# Fitting a nanobody to a Rieske domain

A protein surface that mixes oily side chains with charged ones poses a chemical problem: a binder has to shield the oily parts from water without stranding any charge away from a partner. The target here, a Rieske domain-containing protein, presents such a mixture across its strands and loops. All structures and binding effects below are computed, and it would take experiments to confirm them.

The target sequence is: MNELEIDLGSLDDFTTFPTEVTLELTPYWLVRTSEGGFRLLMAICPHAGGEIRPLNDVLFCPLHFWTFDAETGICLNDSDECLVQRKVSVRDNHLYAAGSID

The starting nanobody, our first lead, is: QLQLVESGGGLVQAGGSLRLSCTASGFPDLMGWFRQGPGKEREFVASIVTIDGSIYYADSVKGRFTISRDNAKNTLYLQMNSLKSEDTAVYYCAAFRILSGRPRSGILYWGKGTRVTVSS

Here is the predicted structure of the unmutated complex.
Amino acid sequence: MNELEIDLGSLDDFTTFPTEVTLELTPYWLVRTSEGGFRLLMAICPHAGGEIRPLNDVLFCPLHFWTFDAETGICLNDSDECLVQRKVSVRDNHLYAAGSID
Amino acid sequence: QLQLVESGGGLVQAGGSLRLSCTASGFPDLMGWFRQGPGKEREFVASIVTIDGSIYYADSVKGRFTISRDNAKNTLYLQMNSLKSEDTAVYYCAAFRILSGRPRSGILYWGKGTRVTVSS
């Protein structure tokens, strides 16, 4: 049940990063990793629930200037904090999001 | 390294207006205003992304406060209208600078603050 994957669509359709993806009414930022992989980072700040916005190669929340590495989701202001995220795999030229949250 | 100097605070009656200024010695990626009222935690007021000018406000000040920036003078402003006693606080200019290099990091800078007192 919790292992079900969600098909995000053809990799060919994802031409800019980060790009916004909504799963189960929750917004995420789909990002590329430096190792060629992909990750979904929740677009909701864990501090006060603000909307996370891209800024160059980071993601930020304007409410308290919490800023996150756009590859790892780790907070630059407090390295013990991290964006909620989902693993993404590539199969048959499609992206699949894990059904469980990390 | 990056210096922030606020000015413009003072005493004002409810319903009045004040304009705060903050001069930065460099080019941060984000700038904003925060405030700390008596016995309260520091809270967000307004922010601006320096590159593209995107603006964000706390709900409590929307429609009353306006943040703006003069790029040529590297100065951030906060126009505060329709002031209420609840707006009494020390107002801090803040800036965040994203450092180049890996792993990614950033530095959050604070000004010393400017006091705003709103009397009824």
């Amino acid at each position: 049940m919790n292992e079900l994957e969600i098909d995000l669509g053809s990799l060919d359709d994802f031409t800019t990063f980060p790009t916004e993806v909504t799963l189960e009414l929750t917004p995420y930022w789909l990002v590329r990793t430096s190792e060629g992989g992909f990750r979904l980072l929740m677009a909701i700040c864990p501090h006060a629930g603000g909307e996370i916005r891209p800024l160059n190669d980071v993601l930020f929340c304007p409410l308290h200037f919490w800023t996150f590495d756009a590859e790892t989701g780790i907070c630059l202001n407090d390295s013990d904090e991290c964006l909620v995220q989902r693993k993404v795999s590539v199969r048959d030229n499609h992206l699949y999001a894990a059904g469980s949250i990390d | 390294q990056l210096q922030l100097v606020e000015s413009g605070g003072g005493l004002v009656q409810a319903g009045g207006s004040l304009r705060l200024s903050c001069t930065a010695s460099g080019f941060p990626d984000l700038m904003g205003w925060f405030r700390q009222g008596p016995g309260k935690e520091r809270e967000f007021v307004a922010s601006i992304v320096t590159i593209d000018g995107s603006i964000y406000y706390a709900d409590s000040v929307k429609g009353r406060f306006t943040i703006s920036r003069d790029n040529a003078k590297n100065t951030l402003y906060l126009q505060m209208n329709s002031l209420k006693s609840e707006d009494t606080a020390v107002y801090y200019c803040a800036a965040f600078r994203i450092l180049s290099g890996r792993p990614r990091s950033g530095i959050l800078y604070w000004g010393k603050g400017t006091r705003v007192t709103v009397s009824s």

## 1. Leu30Met

The binder's Leu30 rests against target Leu55, Phe60 and Phe65. Would dropping Leu30Met mean missing a better binder? No, predicted binding is about the same, so leucine stays. Methionine reaches the same three residues, and binder Ala94 picks up target Phe65. One flexible hydrophobic side chain apparently stands in for another.

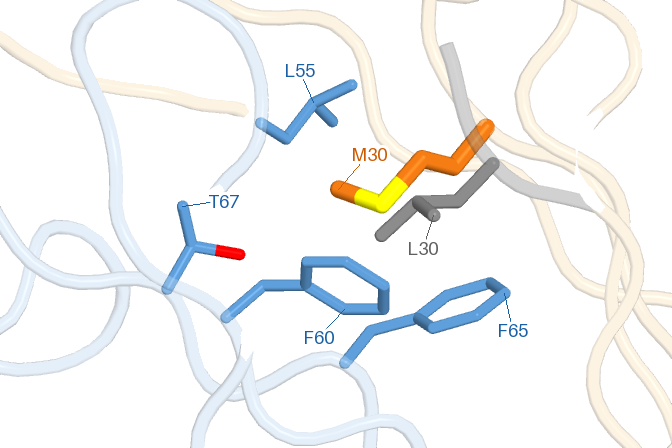
Leu30Met beside target Leu55, Phe60 and Phe65, with the old side chain gray, the new one orange and target residues blue. Throughout, dashed lines are the polar contacts of just the one model drawn; the text goes by what most predictions agree on, which may be fewer bonds.

## 2. Leu30Pro

Leu30Pro puts proline against that same hydrophobic trio. How does this design compare with the current lead? It is predicted to bind worse. No reliable pose emerges, so contacts cannot explain why, though proline's short reach and constrained backbone are plausible causes.

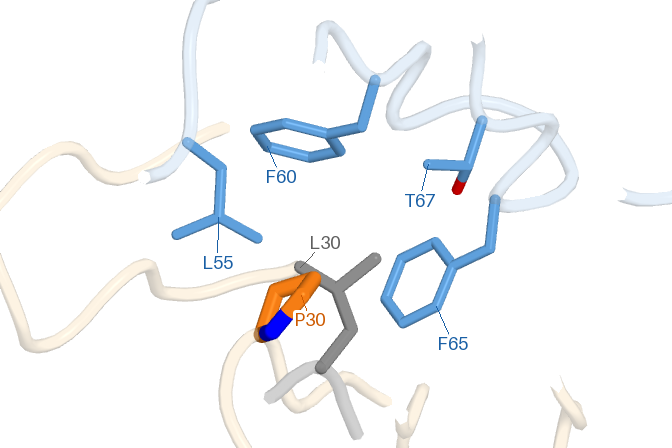
Leu30Pro with target Leu55, Phe60 and Phe65.

## 3. Phe96Leu

The binder's Phe96 lies against target Phe65 and Thr67. Which binds more strongly, Phe96Leu or the current lead? The variant is predicted to, and it becomes the lead.

Leucine keeps both contacts while the pose shifts. Binder Asp29 meets target Leu55, binder Leu30 trades Leu55 for Pro62, and binder Phe44 trades Pro62 for His64. A smaller side chain may let the surfaces settle together more comfortably.

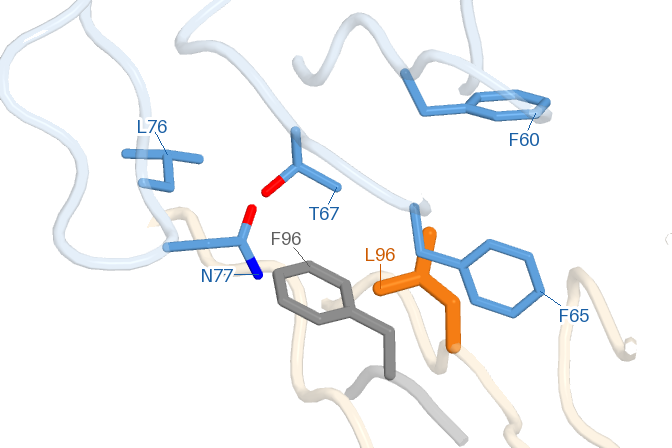
Phe96Leu with target Phe60, Phe65 and Thr67.

## 4. Ile98Ser

The binder's Ile98 now covers target Leu55, Val58 and Phe60. Is Ile98Ser worth keeping? No, predicted binding declines. Serine retains Leu55 and hydrogen-bonds to target Asn56, but loses the other two contacts, and binder Arg104 loses its salt bridge to target Asp57. An added hydrogen bond probably cannot repay the lost hydrophobic burial.

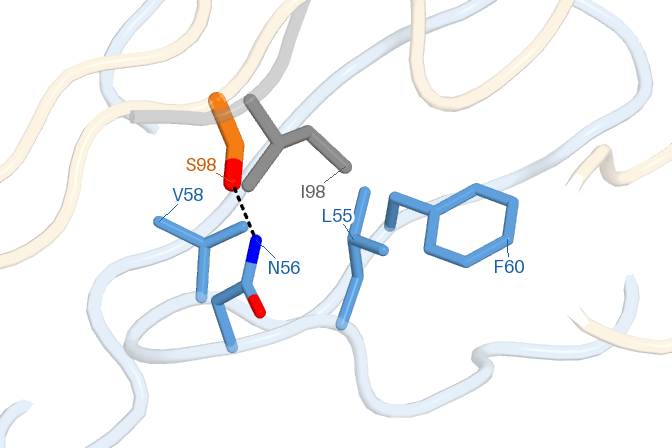
Ile98Ser with target Leu55, Asn56, Val58 and Phe60.

## 5. Ser54Trp + Arg104Lys

Binder Ser54 only grazes target Arg53, while binder Arg104 forms salt bridges with target Asp57, Asp69 and Glu71. How does the design fare with both replaced? Its modelled binding is worse than the lead's.

Tryptophan settles against Arg53, but lysine bridges only Asp57. Arginine's broad charged head may be better at spanning several acids, although neither replacement is tested alone.

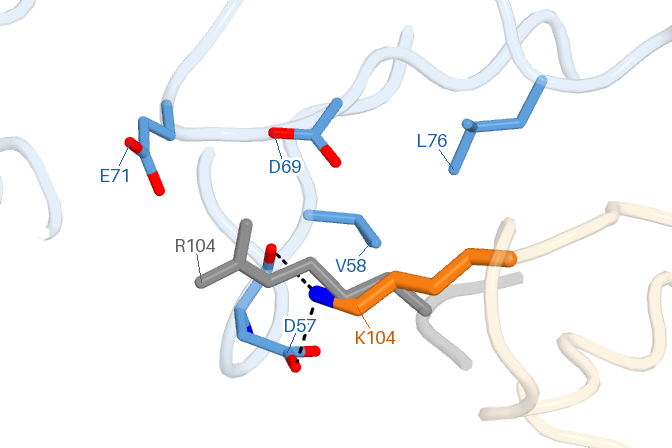
Arg104Lys with target Asp57, Asp69 and Glu71.

## 6. Ala94Phe + Ala95Tyr

The binder's Ala94 contacts target Phe65, which neighbouring Ala95 just brushes. Which ranks higher, two aromatic rings here or the lead's alanines? The lead has the stronger predicted binding. The variant docks differently, with Phe94 skimming target Gly49 and Tyr95 finding no lasting partner. The pair may be too bulky for the previous arrangement.

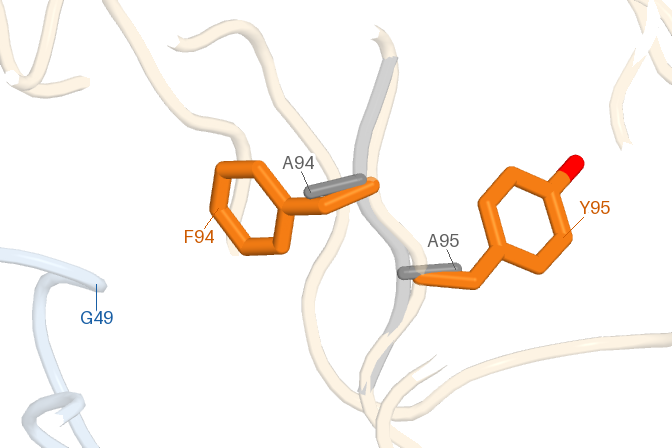
Ala94Phe + Ala95Tyr with target Gly49, the old binder overlaid on the new pose.

## 7. Ile98Leu + Ser100Thr

Binder Ile98 touches target Leu55, Val58 and Phe60, and binder Ser100 touches target Asn56. Would discarding these two replacements cost us an improvement? No, computed binding weakens. Leucine misses Phe60, threonine has no stable target contact, and the pose shifts. Even conservative changes seem able to upset this loop's fit, though either could be responsible.

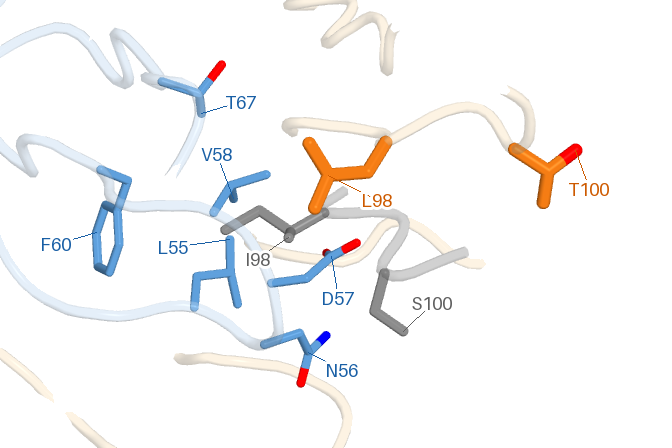
Ile98Leu + Ser100Thr with target Leu55, Asn56, Val58 and Phe60.

## 8. Ala95Asp

The binder's Ala95 makes only glancing contact with target Phe65. Where does Ala95Asp leave it relative to the lead? It is expected to bind worse. Aspartate is just as marginal a contact, while binder Phe44, Ile98 and Ser100 lose target His64, Phe60 and Asn56, respectively. A charge here may disturb the interface indirectly.

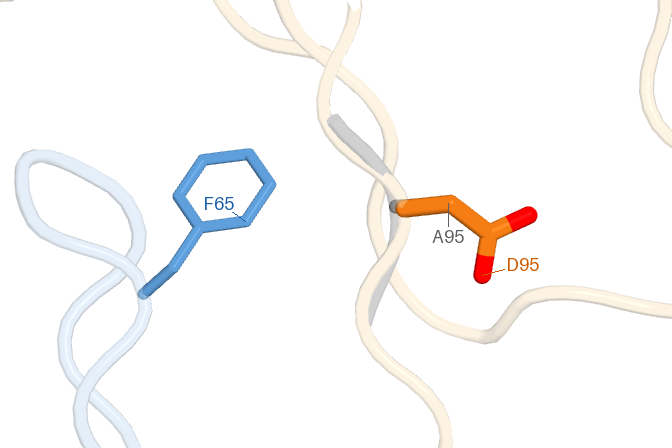
Ala95Asp with target Phe65.

## 9. Tyr56His + Ser100Arg

Binder Tyr56 hydrogen-bonds to target Arg53 and leans on Pro62 and Leu63, while binder Ser100 meets target Asn56. Does the double replacement or the lead bind more strongly? The prediction favors the lead. Histidine keeps only Pro62, and arginine finds no consistent partner. Losing tyrosine's reach could matter, as could losing serine's compact fit.

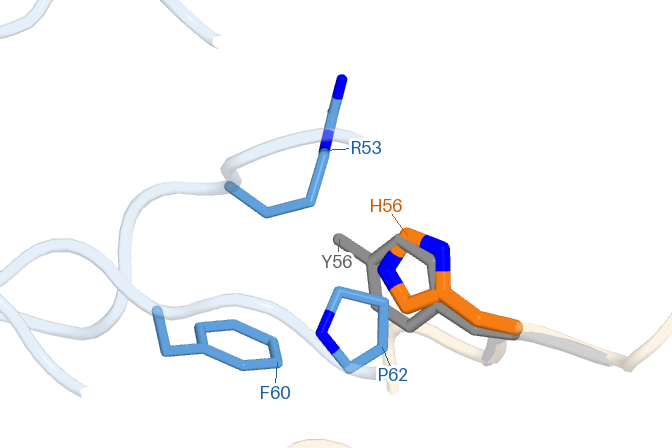
Tyr56His with target Arg53, Phe60 and Pro62, the old binder overlaid on the new pose.

## 10. Leu30Ile

In the current lead, Leu30 sits against target Phe60, Pro62 and Phe65. Should Leu30Ile stay on the panel? No, its predicted binding is weaker. Isoleucine exchanges Pro62 for target Leu55, and binder Ile98 loses Phe60. Since methionine is tolerated in the starting design, the trouble may be branching next to the backbone.

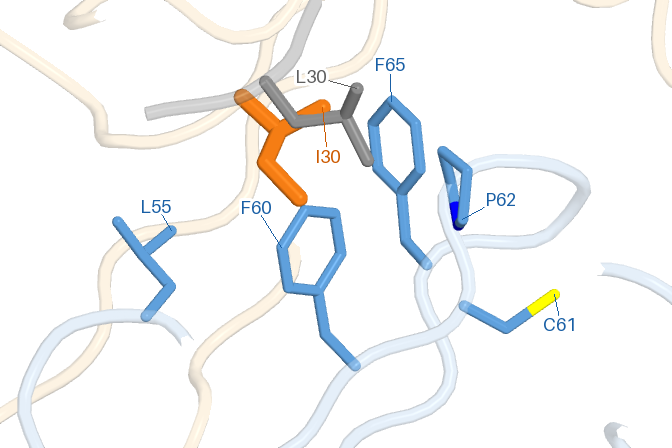
Leu30Ile with target Leu55, Phe60, Pro62 and Phe65.

## 11. Gly32Arg

The binder's Gly32 lies just within reach of target Phe65. After Gly32Arg, how does binding compare with the lead's? It is predicted to be far worse. There is no trustworthy pose to inspect, but a long, charged side chain probably fits poorly so near the hydrophobic patch.

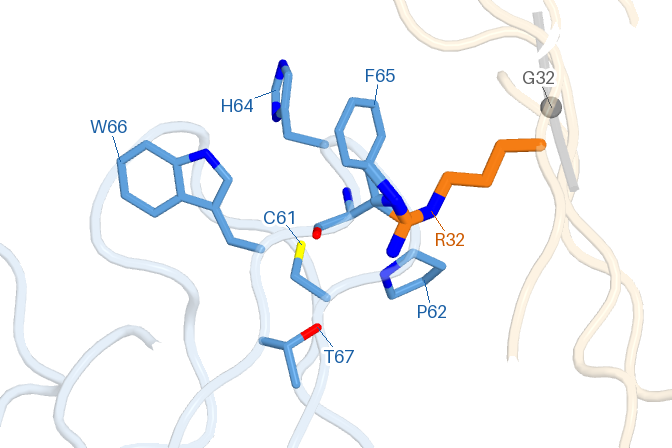
Gly32Arg with target Pro62, His64 and Phe65.

## 12. Pro103Trp

The binder's Pro103 has no persistent contact with the target. Which comes out ahead, Pro103Trp or the lead? The variant has stronger computed binding and is carried forward.

Tryptophan makes no persistent contact either. Nearby, however, binder Ser100 gains a hydrogen bond to target Asn56, and the backbone of binder Gly101 gains one to target Asp57. Removing proline may free the loop to present these groups.

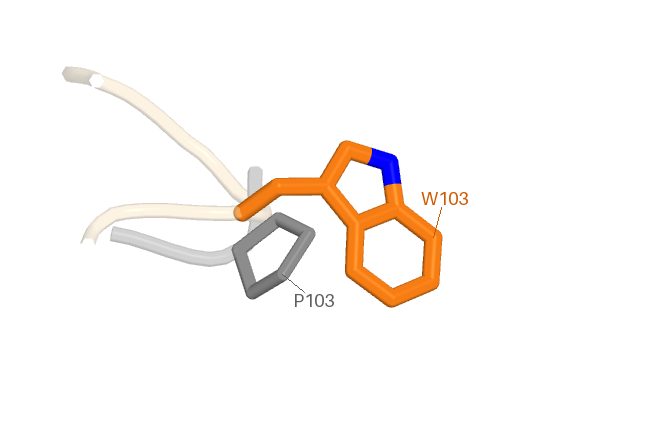
Pro103Trp, with no target residue near enough to draw.

## 13. Ser47Tyr

Binder Ser47 hydrogen-bonds to the backbone of target Pro62 and touches Phe65. Would passing over Ser47Tyr mean missing a better binder? No, predicted binding falls sharply.

Tyrosine contacts target Arg53, Phe60, Pro62 and Phe65, but the hydrogen bond disappears and binder Leu30 and Phe44 change partners. The ring seems to gain its contacts at the expense of the surrounding fit.

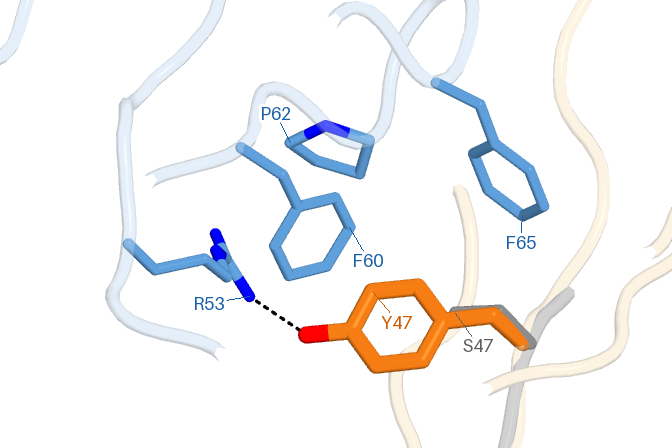
Ser47Tyr with target Arg53, Phe60, Pro62 and Phe65, the old binder overlaid on the new pose.

## 14. Asp52Asn

Binder Asp52 forms a salt bridge with target Arg53. How does Asp52Asn measure up to the lead? Its modelled binding is much worse. The bridge is gone, asparagine only skims target Asn56, and the pose shifts. Because the two side chains are similar in size, the lost charge is the likely cause.

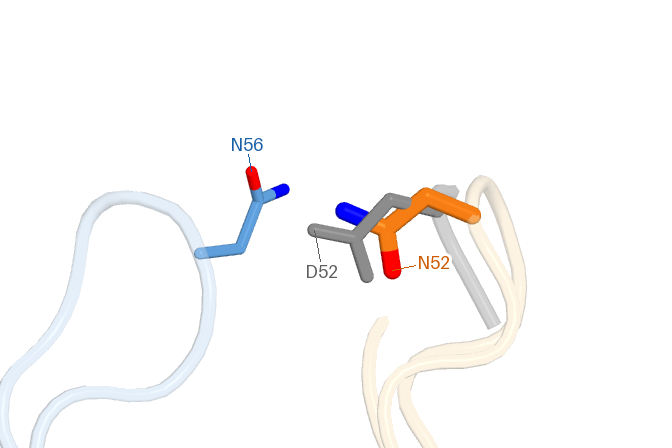
Asp52Asn with target Asn56, the old binder overlaid on the new pose.

## 15. Leu99Val + Leu108Ile

Binder Leu99 brushes target Val58, and binder Leu108 rests on target Phe65. Which binds more strongly, this doubly replaced design or the lead? The variant does in the prediction, so both replacements are kept. Valine still brushes Val58 and isoleucine still meets Phe65. The contacts do not explain the gain, and neither replacement can be credited alone.

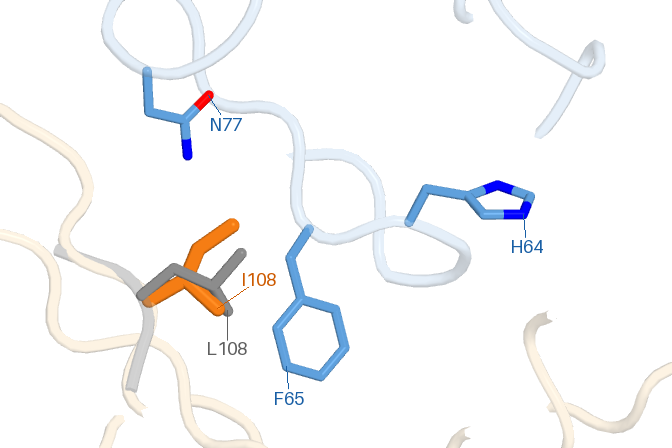
Leu108Ile with target His64, Phe65 and Asn77.

## 16. Arg104Pro

Binder Arg104 now lies along target Asp57 and Val58, with salt bridges to Asp57 and Asp69. Does Arg104Pro earn a place? No, binding is expected to decline. Proline touches only target Leu76, and binder Ser100 loses its hydrogen bond to target Asn56. As in the lysine-containing design, reduced pairing with the acids probably contributes.

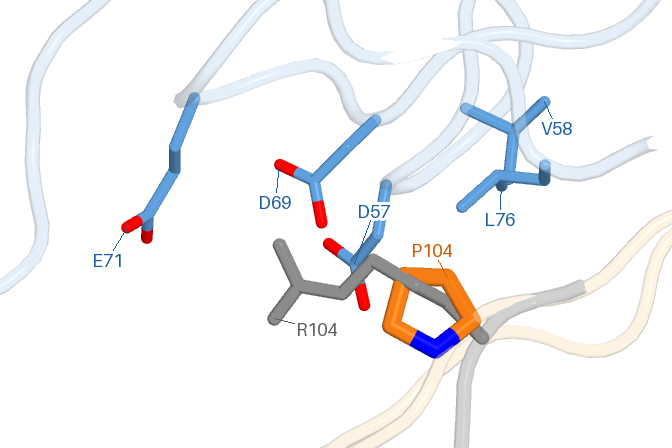
Arg104Pro with target Asp57, Val58, Asp69 and Leu76.

## 17. Ile98Leu

Binder Ile98 still covers target Leu55, Val58 and Phe60. How does Ile98Leu alone compare with the current lead? It is predicted to bind far worse. Leucine again misses Phe60, and the salt bridge from binder Asp52 to target Arg53 also breaks. These side chains are isomers, which suggests that shape matters here as well as oiliness.

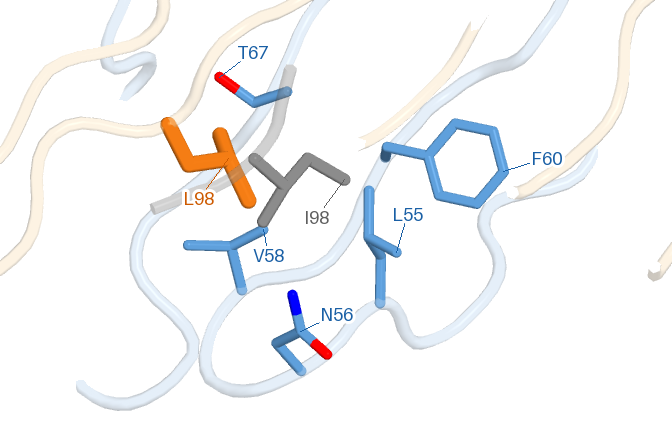
Ile98Leu with target Leu55, Val58 and Phe60.

## What this target wants

The best design carries Phe96Leu + Leu99Val + Pro103Trp + Leu108Ile. It is predicted to bind far better than the start, with moderate confidence in its modelled interface.

Its sequence is: QLQLVESGGGLVQAGGSLRLSCTASGFPDLMGWFRQGPGKEREFVASIVTIDGSIYYADSVKGRFTISRDNAKNTLYLQMNSLKSEDTAVYYCAALRIVSGRWRSGIIYWGKGTRVTVSS

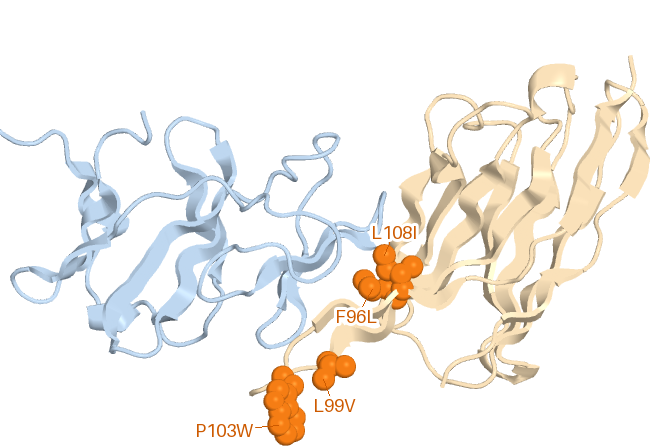
The final complex, with the target pale blue, the binder pale orange and side chains that differ from the start as orange spheres.

The predictions favor medium-sized hydrophobic side chains over the target's Leu55, Val58, Phe60 and Phe65. On the binder, that means leucine at 30 (or possibly methionine), leucine at 96 and isoleucine at 98, supported by Ile108. Binder Phe34 and Phe44 extend the cover over target Leu63 and His64.

Around this core, they favor matched polar partners: binder Asp52 for target Arg53, binder Arg104 for target Asp57 and Asp69, and a small hydrogen-bonding serine at binder position 47 for the backbone of target Pro62. Binder Tyr56 adds hydrogen bonds to target Glu51 and Arg53. Tryptophan is preferred to proline at binder position 103, perhaps for the loop shape it allows.

The changes to avoid in the binder, according to the predictions, are bulk at 47 or at 94 and 95 together, arginine at 32, aspartate at 95, and loss of charge at 52 or 104. Swapping leucine and isoleucine at 30 or 98 also weakens predicted binding, so this site appears to need hydrophobic side chains of a particular shape.